The target is a MarR family transcriptional regulatory protein. Its site is a patchwork of helices and loops, met mainly by the second and third helices of a 73-residue minibinder.

Target sequence: MTKLRTANLLGALAGAVVERLEARLKSHPNQTGSAAAALNLIALYEGCSNVALSQALRLSHPATVRLVDKLEATGLVENRQGNDRRAVALYLMPAGRERMRAVLEERCLTLDAIIDVLSPDQRQQLDGIAETLLRVFAATPLESVHICRLCDESRCPADLCPVHQQALSLLAKG

Starting binder sequence: HLTIKEYFAIKRAENIVILKQLIEYHKDDPDNKKQVEEELFWVENIDASKFTDRTLVNITIIVMFIIQLMTKK

Predicted starting complex, target first:
């Protein structure tokens, strides 16, 4: 296979995968990719600020505030500082945790269905290719946090995660 | 040779000091000051025992980047 054909196939595959993942999000009105990632990140980083969330999402601070306000208004997220407007500590409401779990489960089912057509050998080859590419994509420690914003960490142990291992390597250097 | 939790504790202590300095640095910019105060509140209230090592690393990364961001403003 030529390099040009491989690059073309990679682009087509990525687009097709993203379309399938996004189609599952559309089955839940008011659920965007950013909203799903926000719920997952708040669950991981309980008590985090809007600024912290904005960095992990790669959204502007105002866009993040608007997203969080929407999640609060729909009963998915709470700011536990209540009336103290100078302190922000974001937590999932029970409905938000339920929504996050459902979205992550549907994402996993979609991806499982895609790889079901592959043999065990093909899955192993895909793992090796993905590990190589993801290690390069994790070019900065912050990029590594962003890449994993929708990952199910129970499926990829930290010691086997190319993104996490690259982040550790980058932190050791600097 | 540090464990991840030991590394996190050292970085947290260092970052709290820097965040307090950044609050004073931004004392005349209410929006920036508030953003730094929110980060200090988060960092001060993290209970490391509630998080995996991977999550503690990611928290450290986020805080260090926020410090860099707020230092440049």

All structures and effects on binding here are a model's computed estimates, not measurements. Each step makes one or more substitutions in the binder and compares the variant with the reference, the best design so far.

## Step 1: W42F

Is it true that W42F would leave binding unaffected?

Result: Yes, predicted binding is essentially unaffected. In binder helix 2, Trp42 lies against target Gly47, Cys48 and Ala52. The smaller phenylalanine gives up Ala52 but apparently covers enough of the loop. The starting design remains the reference.

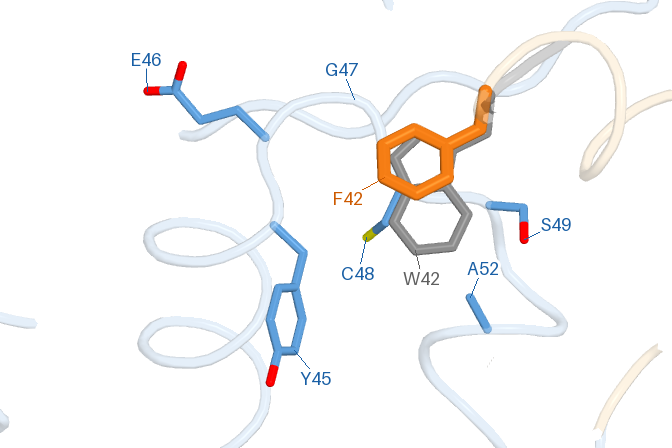
W42F near target Gly47, Cys48 and Ala52, with the old side chain gray, the new one orange and target residues blue. The close-ups each come from a single predicted structure, whose polar contacts are dashed; a bond that most other predictions lack is treated as absent in the text.

## Step 2: Q35F

Is the Q35F variant worse at binding than the reference?

Result: No, they are predicted to be comparable. Gln35 in binder helix 2 touches target Val51, and phenylalanine also reaches His61. The added contact brings no clear benefit, so Gln35 stays.

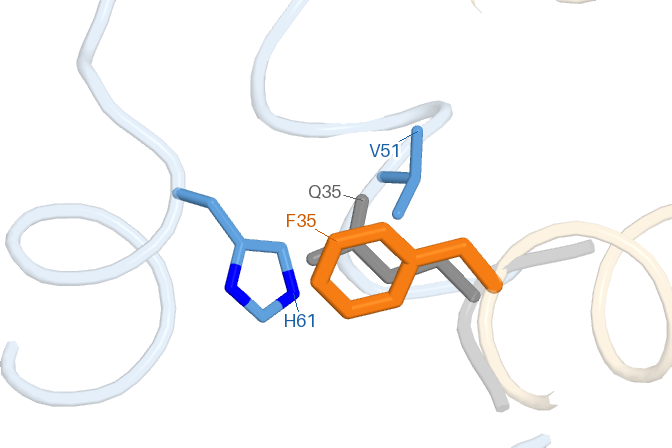
Q35F beside target Val51 and His61.

## Step 3: E39Q+F41Y

Is E39Q+F41Y likely to harm binding?

Result: No, it is expected to be neutral. In binder helix 2, Gln39 preserves the hydrogen bond that Glu39 makes to target Ser49, suggesting that the bond needs no charge. Binder Phe41 grazes target Val88 and Ala89, while tyrosine rests more fully on Ala87 and Ala89. Neither substitution is kept.

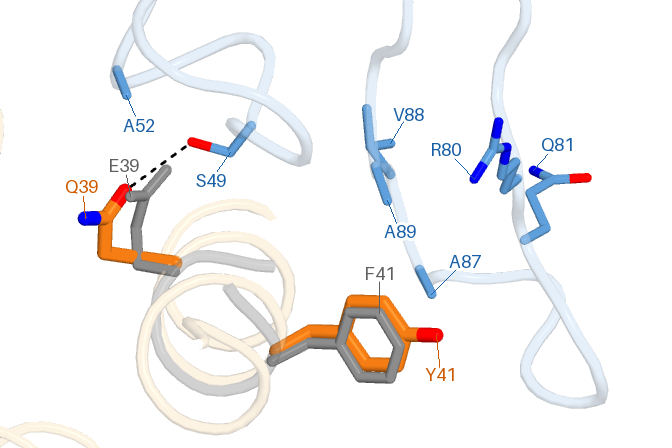
E39Q+F41Y with target Ser49, Ala87, Val88 and Ala89.

## Step 4: T55R

Could you tell me whether the T55R variant binds more tightly or more loosely than the reference?

Result: More tightly, the model predicts. Thr55 in binder helix 3 touches only target Tyr45. Arginine keeps that contact, reaches Leu44 and forms a salt bridge with Glu153. Its length and positive charge probably explain the gain, which comes even though binder Ile62 loses touch with target Tyr45. This variant becomes the reference.

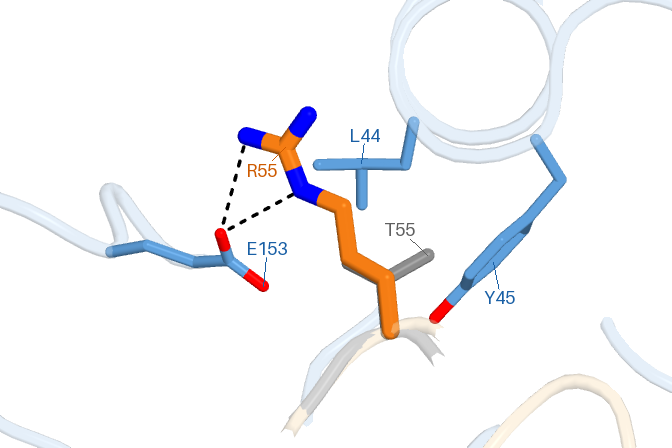
T55R with target Leu44, Tyr45 and Glu153.

## Step 5: E37P+I61M

Is binding increased, decreased or unchanged by E37P+I61M?

Result: Greatly decreased, as modelled. Glu37 in binder helix 2 leans on target Arg86, whereas proline finds no lasting partner. In helix 3, Ile61 sits among target Pro141, Leu142, Val145 and Leu171, and methionine trades Leu142 and Val145 for Ala167. Binder Val57 also gains target Leu171, while binder Gln35 loses its hold on target His61.

Proline may disturb the helix, and flexible methionine may fit the nonpolar patch less well than branched isoleucine. The two effects cannot be separated, and both substitutions are dropped.

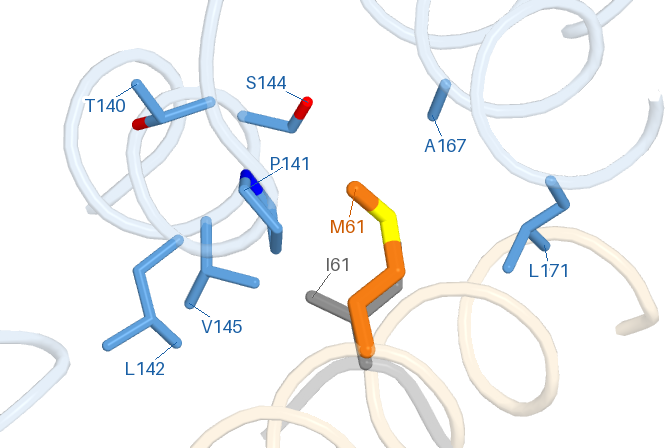
I61M among target Pro141, Leu142, Val145, Ala167 and Leu171.

## Step 6: E38D+F65A

Is it true that E38D+F65A would leave binding unaffected?

Result: No, binding is predicted to rise. Glu38 in binder helix 2 rests against target Val88, and the shorter aspartate adds a hydrogen bond to that residue's backbone. In helix 3, replacing Phe65 with alanine keeps target Leu142 but releases Gln55. Elsewhere, binder Lys34 gains a hydrogen bond to the backbone of target Arg86, and binder Ile62 regains target Tyr45.

The smaller side chains may let the binder settle closer, though neither can be credited alone. Both enter the reference.

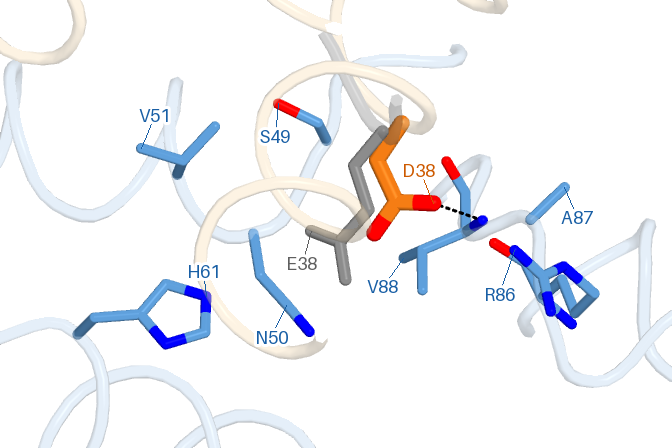
E38D beside target Arg86, Ala87 and Val88.

## Step 7: Q35F

On this new background, is the Q35F variant worse at binding than the reference?

Result: No, their computed binding is comparable. Binder Gln35 already meets target Val51 and His61 here, and phenylalanine has the same partners. A ring seems to offer nothing extra, so the reference stands.

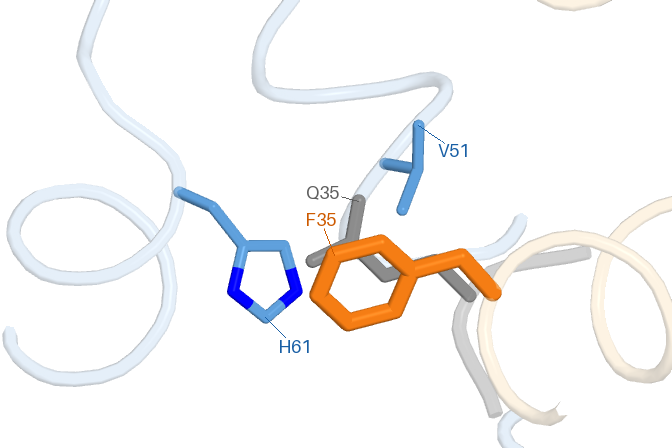
Q35F with target Val51 and His61.

## Step 8: E37L+R54V

Is E37L+R54V likely to harm binding?

Result: Yes, it is predicted to be very harmful. In the reference, Glu37 of binder helix 2 has no stable target partner. Arg54 of helix 3 forms a salt bridge with target Glu153, hydrogen bonds to the backbones of Glu153 and Cys156, and lies against Ala158 and His164.

The variant cannot be placed reliably on the target, so its contacts are unknown. Valine's short, nonpolar side chain cannot supply those bonds, making R54V the likelier cause, although it is not tested alone. Neither substitution is kept.

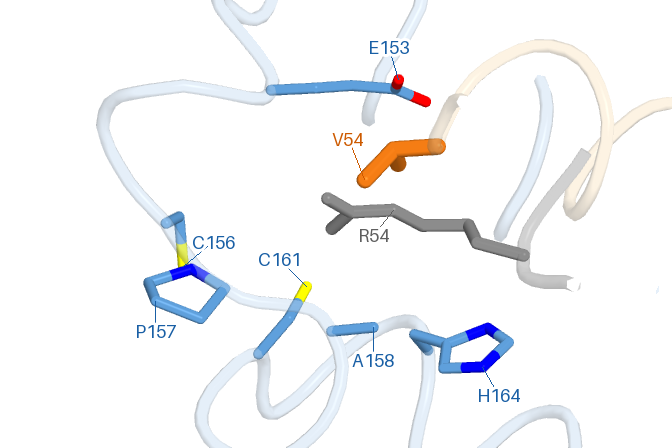
R54V, overlaid on the reference's pose, near target Glu153, Cys156, Ala158 and His164.

## Step 9: A65H

Would you say the A65H variant binds more tightly or more loosely than the reference?

Result: Neither; it is expected to bind about as well. Ala65 in binder helix 3 touches target Leu142. Histidine also reaches Gln55 and hydrogen bonds to it, but binder Ile61 loses target Leu142. The gain and loss may cancel, and Ala65 stays.

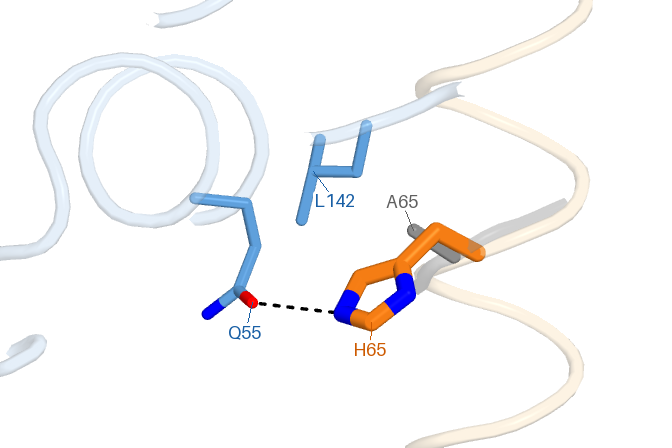
A65H with target Gln55 and Leu142.

## Step 10: I66V

How would you classify binding after I66V: increased, decreased or unchanged?

Result: Increased, by prediction. In binder helix 3, isoleucine and valine both meet target Val51 and Ala52, but with valine the neighboring Ala65 also reaches target Gln55. Trimming one carbon may let the helix sit closer while preserving the nonpolar fit. I66V joins the reference.

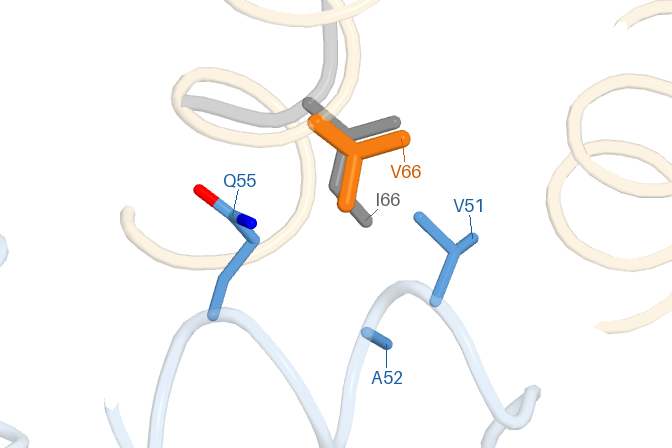
I66V near target Val51, Ala52 and Gln55.

## Step 11: F51M

Is it true that F51M would leave binding unaffected?

Result: Yes, modelled binding hardly moves. Phe51, in a binder loop, rests on target Tyr45, while methionine only brushes Leu44. This ring contact appears dispensable, but with no gain the reference keeps Phe51.

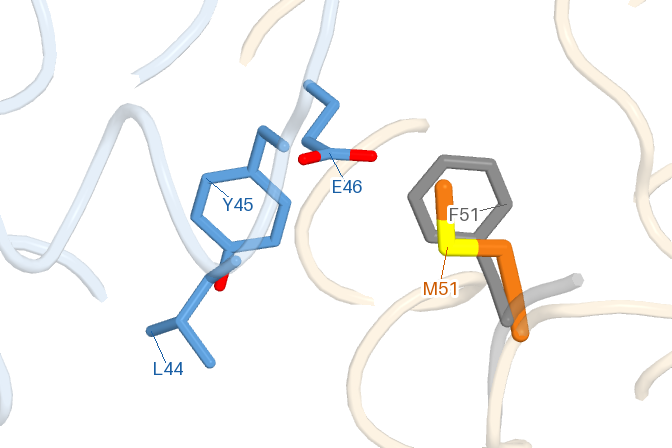
F51M beside target Leu44, Tyr45 and Glu46.

## Step 12: F51Y

Is the F51Y variant worse at binding than the reference?

Result: No, the predictions are comparable. Binder Tyr51 exchanges phenylalanine's firmer contact with target Tyr45 for glancing ones with Leu44, Tyr45 and Glu46. This loop position again looks tolerant, and the reference is unchanged.

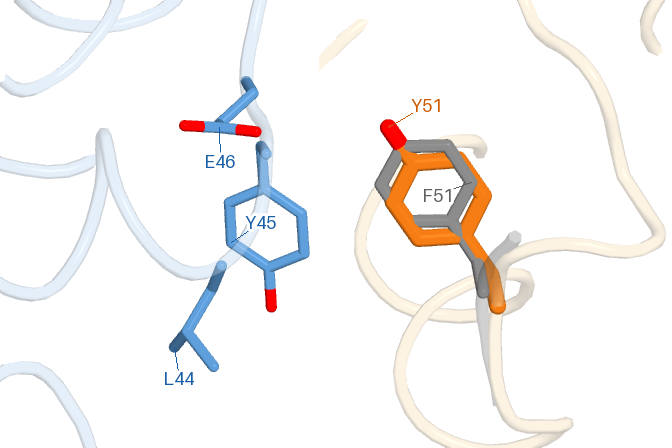
F51Y beside target Leu44, Tyr45 and Glu46.

## Step 13: Q35Y+N58V

Is Q35Y+N58V likely to harm binding?

Result: Yes, it is expected to be harmful. Binder Tyr35 meets target Val51 and His61, just as glutamine does. In helix 3, Val58 retains Asn58's contact with target Tyr45 and Val145 but cannot repeat its hydrogen bond to Tyr45. Binder Trp42 and Ile62 also lose touch with that tyrosine.

Since position 35 tolerates phenylalanine, the missing hydrogen bond is the more plausible cause, though Q35Y may contribute. Both are set aside.

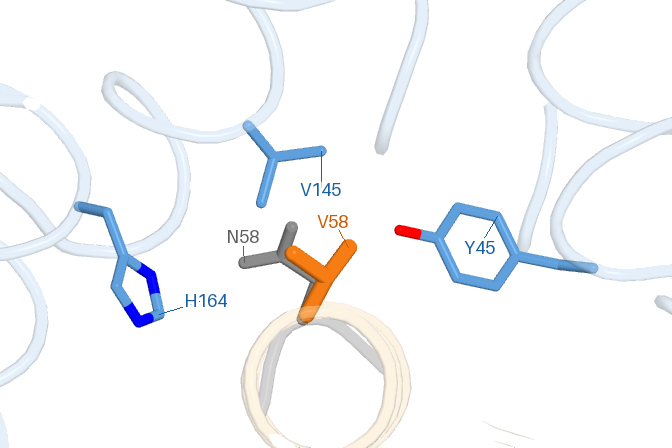
N58V with target Tyr45, Val145 and His164.

## Step 14: I4F+I62F

Could you tell me whether the I4F+I62F variant binds more tightly or more loosely than the reference?

Result: Far more loosely, unfortunately, according to the prediction. Ile4 in binder helix 1 skims target Leu168, while phenylalanine settles on Leu171. In helix 3, Phe62 keeps Ile62's target partners Tyr45, Ala52 and Val145 and adds Ala56 and Leu142. Binder Tyr7 and Val57 also reach target Leu171, and binder Arg55 hydrogen bonds to the backbone of target Leu44.

Despite these additions, binder Phe51 and Asn58 part from target Tyr45, and Asn58's hydrogen bond is lost. The bulky ring at position 62 may shift the interface, though I4F could share the responsibility. Neither is kept.

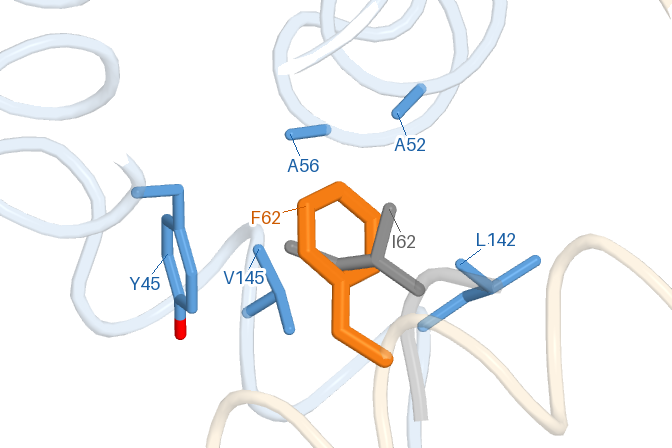
I62F among target Tyr45, Ala52, Ala56, Leu142 and Val145.

## Step 15: F41A+L69K

Is binding increased, decreased or unchanged by F41A+L69K?

Result: About unchanged, as computed. Phe41 in binder helix 2 now covers target Ala87 and Ala89, whereas alanine scarcely reaches Ala87. Leu69 in helix 3 lightly touches target Val51 and Gln55, and lysine adds only faint contact with Ser54 and His61. Both positions seem peripheral, and the reference stands.

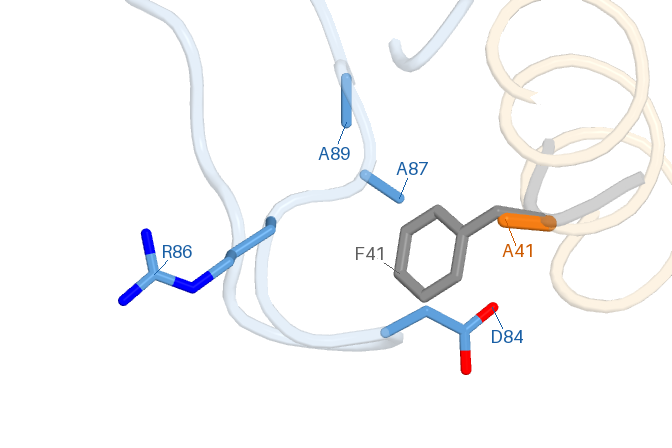
F41A near target Arg86, Ala87 and Ala89.

## Which design ranks highest?

The reference from step 10, carrying E38D+T55R+F65A+I66V, is the overall best. It is predicted to bind far better than the start, and its interface is modelled with confidence.

Final binder sequence: HLTIKEYFAIKRAENIVILKQLIEYHKDDPDNKKQVEDELFWVENIDASKFTDRRLVNITIIVMAVIQLMTKK

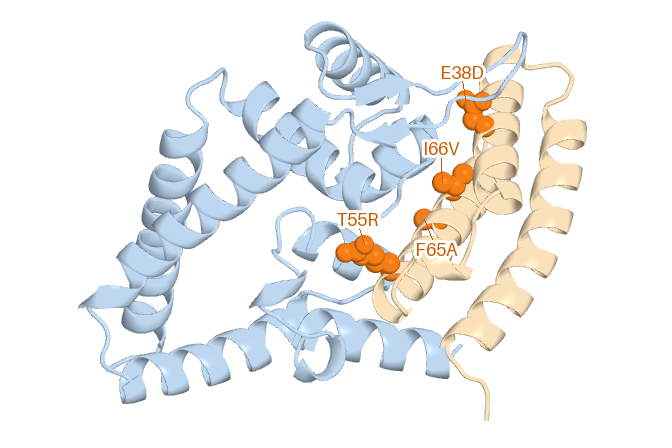
The whole final complex, with the target pale blue, the binder pale orange and side chains that differ from the start as orange spheres.

## What does this target want from a binder?

The predictions favor a third helix with arginines at positions 54 and 55, both paired with target Glu153, and asparagine at 58 to hydrogen bond with target Tyr45. Along the same helix they favor branched nonpolar side chains of modest size: Ile61 and Ile62 around target Val145, and Val66 against target Val51 and Ala52. Binder Ala65 is favored together with Asp38, which bonds to the backbone of target Val88, although histidine does about as well at 65.

On binder helix 2, either tryptophan or phenylalanine serves at 42, and glutamate or glutamine at 39 can partner target Ser49. Binder positions 35, 41, 51 and 69 look permissive.

The changes to avoid, each inferred from paired substitutions, are valine at 54 or 58, a bulky ring at 62, and proline at 37 combined with methionine at 61. Preserving the polar bonds to target Tyr45 and Glu153 appears to matter more for predicted binding than touching additional residues.